Antibody variants against a halobacterial UBC core domain-containing protein

The target is a UBC core domain-containing protein from Halobacteria: MNPQRVIPEVQDLHEMIKQRQNPIMSYDLADELVVKIEQLKFPDGWENSDGAQFGDVIFDLSSTYPRKQPKVYVSDDMSYRGGSPHVLYAQSVAPDGFTKYCIHTLSDWDPDKHSLKTMFNILEISLENPKAKNPLQEA

The starting antibody Fv, numbered sequentially along each chain, is: VH: QVQLQESGPGLVKPSQTLSLTCSFSGFSLTDQSNAVGWIRQPSGKGLEWLAHILAFDITFYNPSLKSRLTISKDTSKNQVSLKITSVTAADTAVYFCARIEYFSGYISSWGQGTLVTVSS VL: DIQMTQSTSSLSASVGDRVTITCRASQSISGYLNWYQQKPGKAVKLLIYWANMLQSGVPSRFSGSGSGTDYTLTISSLQQEDFATYFCQQVLRYPWTFGQGTKLEIK

Every structure and every shift in binding here comes from computation, not from measurement.

Take D to N at position H:31, Y to R at H:102 and F to Y at H:103, where H: and L: mark the antibody's heavy and light chains and target residues go unprefixed. H:D31 forms a salt bridge with K18, H:Y102 grazes M25 through Y27, and H:F103 rests against V10, H14, M25 and Y27. Is this variant a stronger binder?

No, it is predicted to be far weaker, with no dependable pose. Losing a charge pair or burying a hydroxyl could be costly, but the effects cannot be separated.

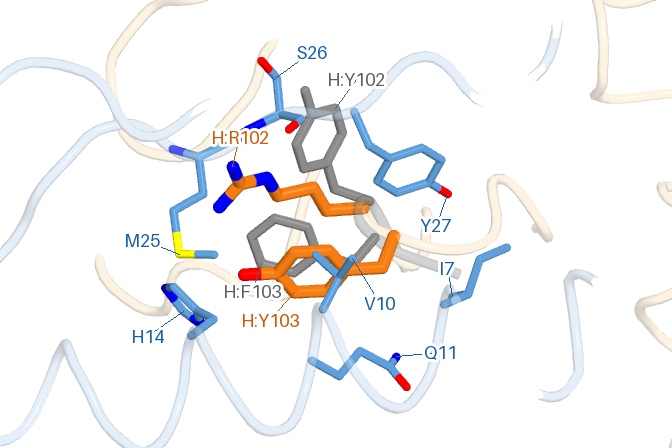
F to Y at H:103 and Y to R at H:102, overlaid on the parent's pose near H14, M25 and Y27, with old side chains gray, new ones orange and target residues blue. Each close-up shows one of several predicted models, with close polar atoms joined by dashes; some don't hold up in repeat predictions, and the text doesn't count them.

Next come Q to V at position H:32, W to F at L:50 and M to S at L:53. H:Q32 hydrogen-bonds to M25's backbone, L:W50 covers Q4, I7 and P8, and L:M53 touches Q4. How does this variant compare with the parent sequence, still our starting design?

Its predicted affinity falls far short, and its placement is uncertain. Valine cannot supply glutamine's hydrogen bond, and the smaller light-chain residues probably cover less of the target helix.

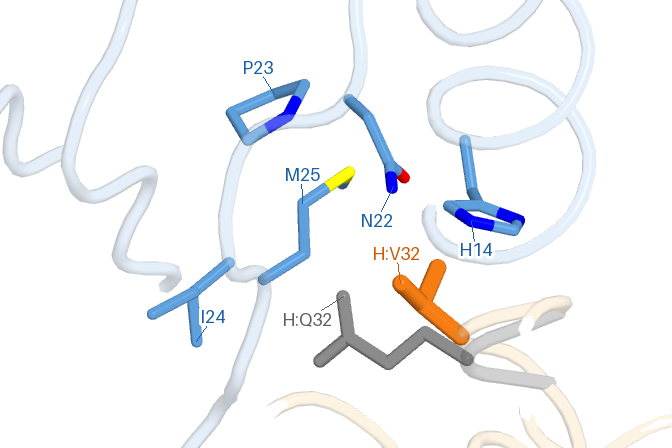
Q to V at H:32, overlaid near I24 and M25.

H:F56 lies against I24, L:N52 hydrogen-bonds to Q4, and L:R93 pairs with the target's D31. What is the outcome of F to W at position H:56, N to M at L:52 and R to Y at L:93?

A large predicted reduction, without a reliable pose. Giving up both polar pairings may contribute, as may tryptophan's bulk.

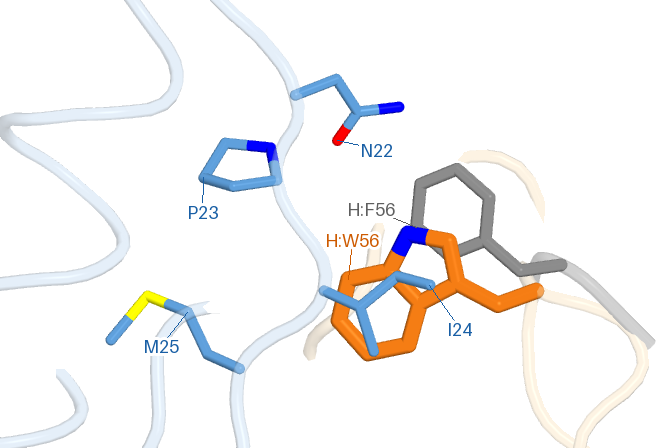
F to W at H:56, overlaid near P23 and I24.

H:I58 only brushes I24. True or false: with I to G at position H:58, the variant binds about as well as the parent sequence?

False; predicted binding is far worse, and no clear pose emerges. So faint a contact hardly explains this, although glycine might loosen the loop.

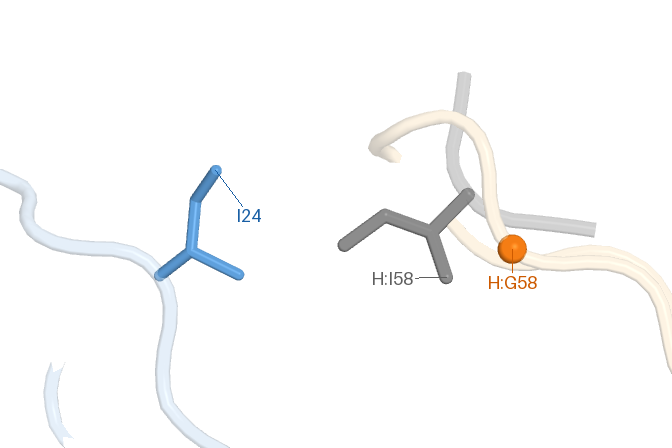
I to G at H:58, beside I24.

Consider T to R at position H:30, D to Y at H:31 and F to L at H:56. H:T30 has no lasting target contact, H:D31 pairs with K18, and H:F56 meets I24. Is this a stronger binder?

No, it is modelled as much weaker and cannot be placed reliably. Removing the K18 salt bridge is one possible cause.

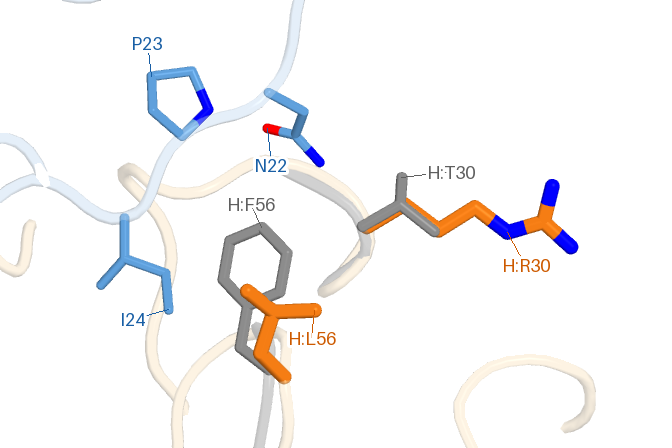
F to L at H:56 and T to R at H:30, overlaid near N22, P23 and I24.

Now take Q to N at position H:32, Y to F at L:32 and L to F at L:92. H:Q32 reaches M25's backbone, L:Y32 contacts P3, I7 and L29, and L:L92 touches A30. How does the affinity compare?

It is predicted to fall far below the parent's, with the pose unresolved. Asparagine may be too short to reach that backbone, though either phenylalanine could also hurt.

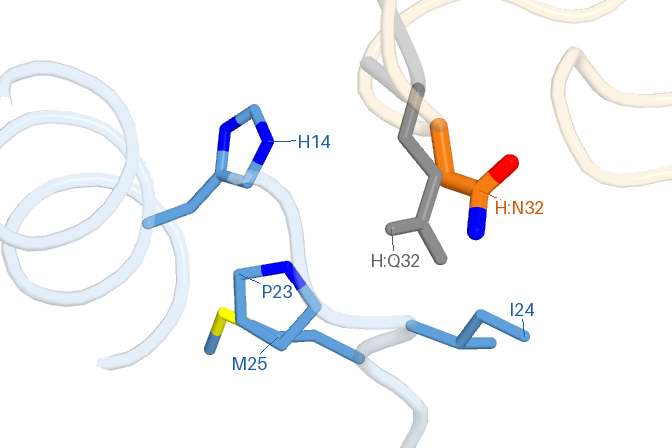
Q to N at H:32, overlaid near I24 and M25.

What comes of I to F at position H:58, putting a ring where isoleucine skims I24?

A large drop in computed binding, with no settled pose. Since glycine also fares badly, size alone seems a poor guide here.

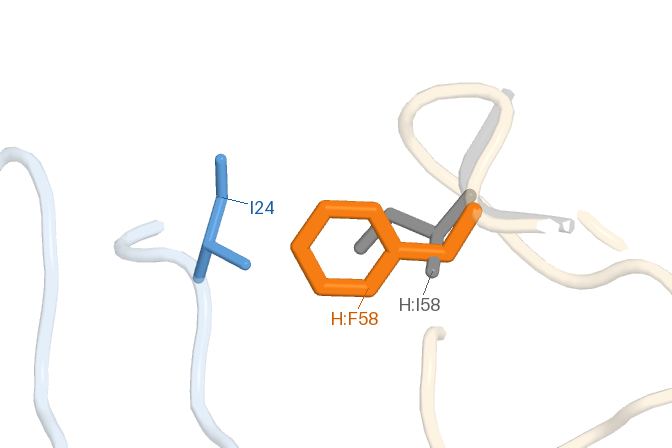
I to F at H:58, beside I24.

Combine F to L at position H:56, F to G at H:103 and Y to F at L:32. The original rings touch I24, the patch around V10 and Y27, and the patch around P3, respectively. Binding stays about equal: true or false?

False; it is predicted to be far worse, leaving no trustworthy pose. Removing the H:F103 ring plausibly empties a hydrophobic space between helix and strand, but that mutation is not isolated.

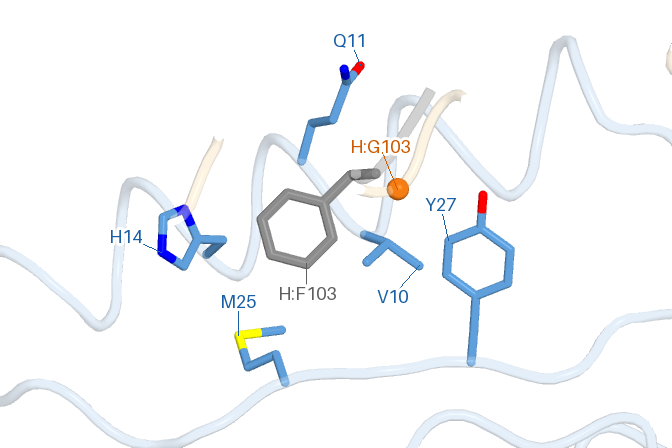
F to G at H:103, overlaid near V10, H14, M25 and Y27.

H:Y102 makes only glancing contact with M25, S26 and Y27. Does Y to L at position H:102 give a stronger binder?

No, a far weaker one is predicted, its placement unclear. The contacts do not explain the loss; perhaps the ring supports the shape of CDR-H3.

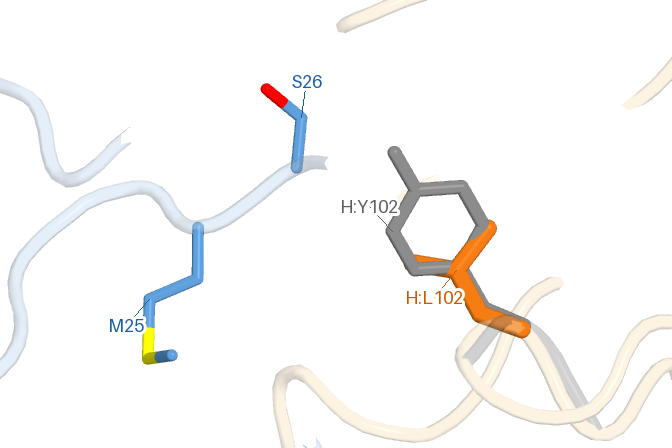
Y to L at H:102, overlaid near M25 and S26.

L:W50 spreads over Q4, I7 and P8. How does W to S at position L:50 compare with the parent sequence?

It falls far short in predicted affinity and finds no convincing pose. Small, polar serine probably cannot replace a broad ring lying on the helix.

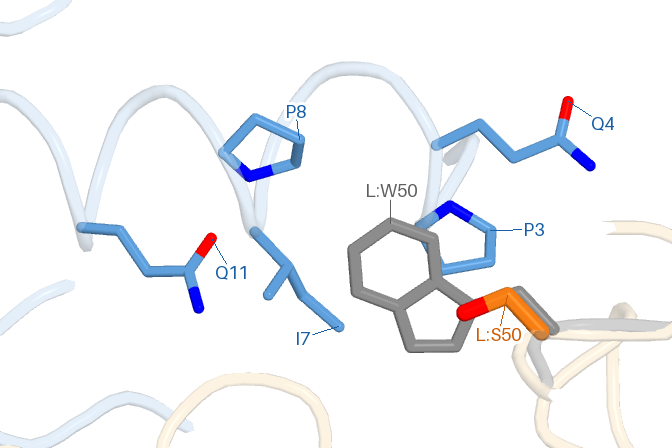
W to S at L:50, overlaid near Q4, I7 and P8.

Try F to Y at position H:56, I to R at H:58 and S to G at H:104. H:F56 rests on I24, H:I58 grazes it, and H:S104 hydrogen-bonds to Q11. What happens to binding?

A predicted improvement, so this variant becomes the parent sequence. H:Y56 stays on I24, H:R58 hydrogen-bonds to M25's backbone, and H:G104 merely skirts I7, Q11 and Y27. H:Y102 now lies against Y27 and bonds to it through its own backbone. Arginine's reach and glycine's flexibility may help the loops settle on the target strand, but no single mutation can claim the gain.

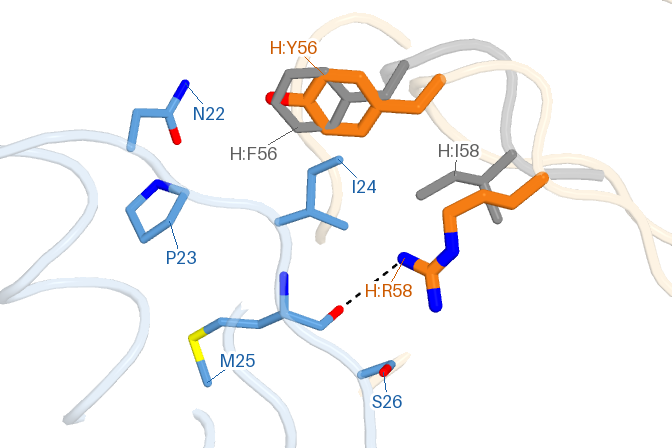
F to Y at H:56 and I to R at H:58, near I24 and M25.

With H:Y102 now against Y27, revisit Y to L at position H:102. True or false: variant and parent bind about equally?

False; the variant's predicted binding is far worse. Leucine scarcely reaches Y27, and H:Q32 loses its packing against I24. Losses in both backgrounds suggest that tyrosine helps organize the surrounding loops.

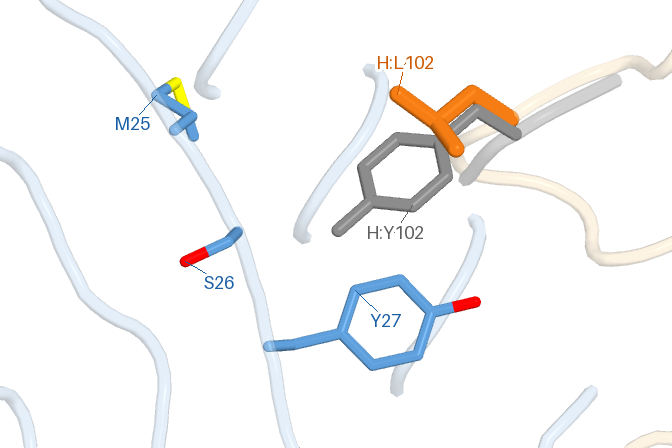
Y to L at H:102, near M25, S26 and Y27.

Take L to F at position H:29, Q to P at H:32 and Y to F at H:102. H:L29 makes no persistent target contact, H:Q32 bonds to the backbones of P23 and M25, and H:Y102 meets Y27. Is the variant stronger?

No, it is computed to be far weaker, with an uncertain pose. Proline lacks glutamine's side-chain amide and restricts the loop, making it a plausible suspect.

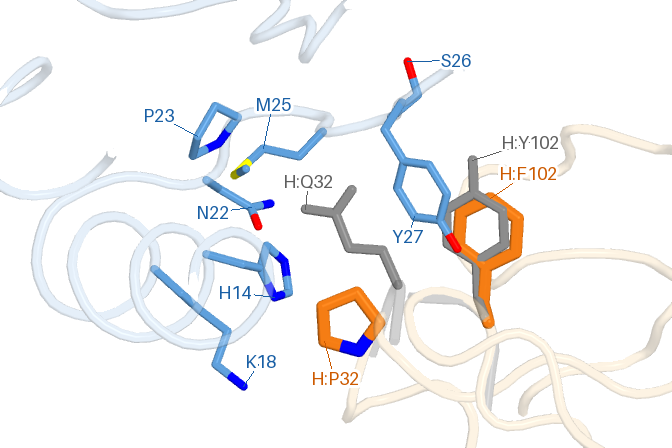
Q to P at H:32 and Y to F at H:102, near P23, M25 and Y27.

H:G104 lightly touches I7, Q11 and Y27, L:M53 meets Q4, and L:L92 meets A30. How do G to L at position H:104, M to Q at L:53 and L to Q at L:92 together compare with the parent?

They fall far short in modelled affinity, without a firm pose. Leucine may crowd the helix, while the glutamines may weaken nonpolar contacts.

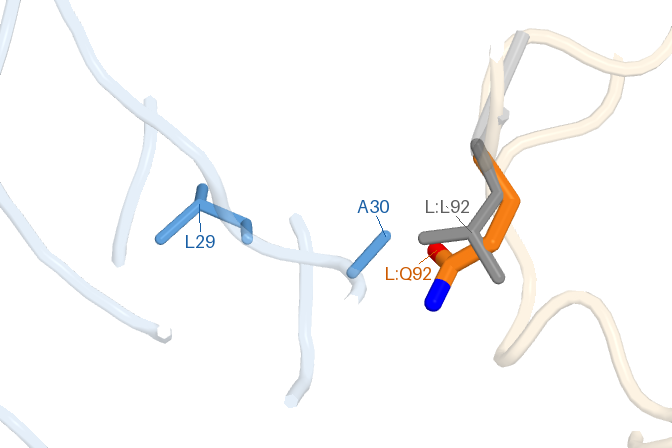
L to Q at L:92, overlaid near the target's L29 and A30.

H:Y56 sits against I24. What is the outcome of Y to H at position H:56?

An improvement in predicted binding, carried into the parent sequence. Histidine still touches I24. Elsewhere, L:Y32 gains a hydrogen bond to M1's backbone, H:Y102 loses its hold on Y27, and H:D31 approaches the like-charged E15. A compact polar ring may fit better, though these mixed changes offer no clear explanation.

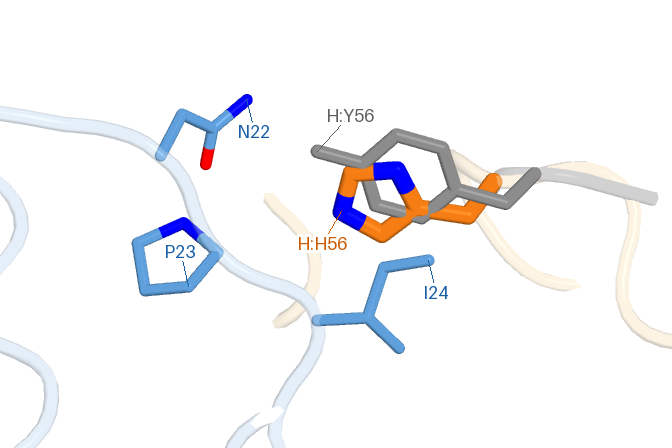
Y to H at H:56, near N22, P23 and I24.

Consider Q to P at position H:32, H to F at H:56 and L to F at L:92. H:Q32 holds the backbones of P23 and M25, H:H56 touches I24, and L:L92 touches A30. Is it true that binding stays about equal?

It is false; the variant is predicted to bind far worse and has no reliable pose. Losing glutamine's hydrogen bonds is again a possible cause.

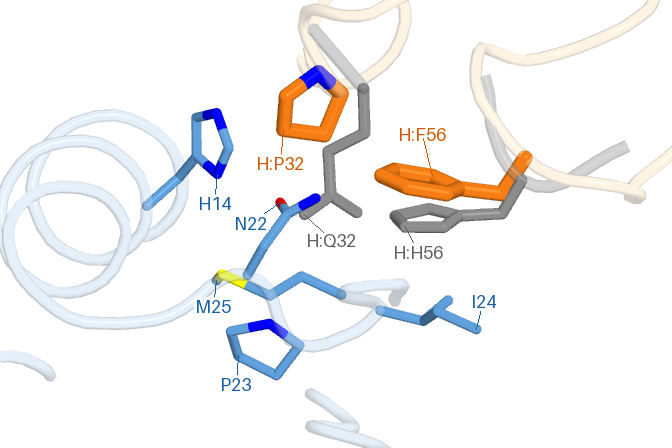
Q to P at H:32 and H to F at H:56, overlaid near P23, I24 and M25.

Does H to M at position H:56, replacing the ring on I24 with a flexible chain, give a stronger binder?

No, it is predicted to be weaker. Methionine keeps the I24 contact, but L:Y32 loses its bond to M1. Histidine may position the antibody more favorably than either methionine or tyrosine.

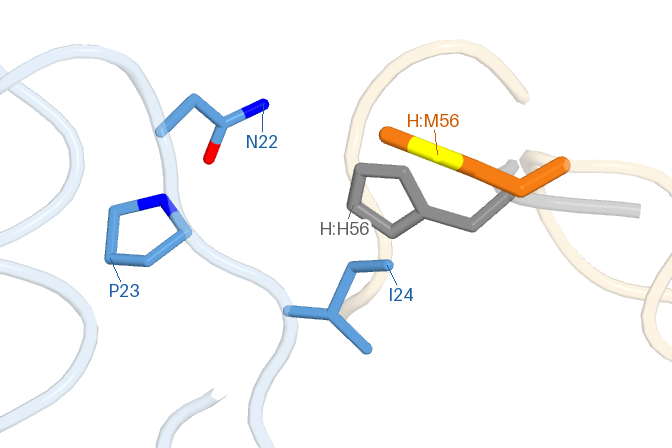
H to M at H:56, near N22, P23 and I24.

The best design overall carries F to H at position H:56, I to R at H:58 and S to G at H:104. It has a confidently modelled interface and is predicted to bind far better than the start: VH: QVQLQESGPGLVKPSQTLSLTCSFSGFSLTDQSNAVGWIRQPSGKGLEWLAHILAHDRTFYNPSLKSRLTISKDTSKNQVSLKITSVTAADTAVYFCARIEYFGGYISSWGQGTLVTVSS VL: DIQMTQSTSSLSASVGDRVTITCRASQSISGYLNWYQQKPGKAVKLLIYWANMLQSGVPSRFSGSGSGTDYTLTISSLQQEDFATYFCQQVLRYPWTFGQGTKLEIK

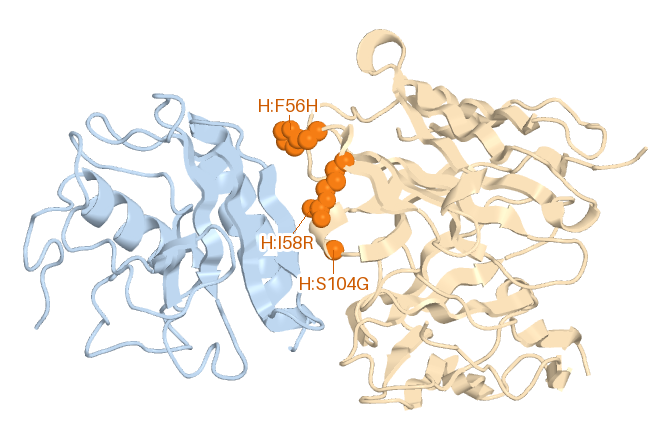
The final complex, with the target pale blue, the binder pale orange and side chains differing from the start as orange spheres.

So what does this target want? Along its I24 to Y27 strand, the predictions favor a compact polar ring at H:56 and tyrosine over leucine at H:102. Arginine at H:58 and glycine at H:104 are favored as part of a combination, although neither is a main contact in the final model. On the helix bearing Q4, I7 and P8, the predictions favor a broad aromatic at L:50.

Other preferences rest on modelled contacts and combined mutations: glutamine at H:32 for the P23 and M25 backbones, a hydrophobic ring at H:103 between helix and strand, and complementary charges at H:31 and L:93 for the target's K18 and D31. L:Y32, L:N52 and L:M53 add packing and hydrogen bonds near the amino terminus, while nonpolar L:L92 covers A30.

The predictions argue against serine at L:50, leucine at H:102, glycine or phenylalanine at H:58 and, less sharply, methionine at H:56. Even a residue that hardly touches this target may be costly to replace.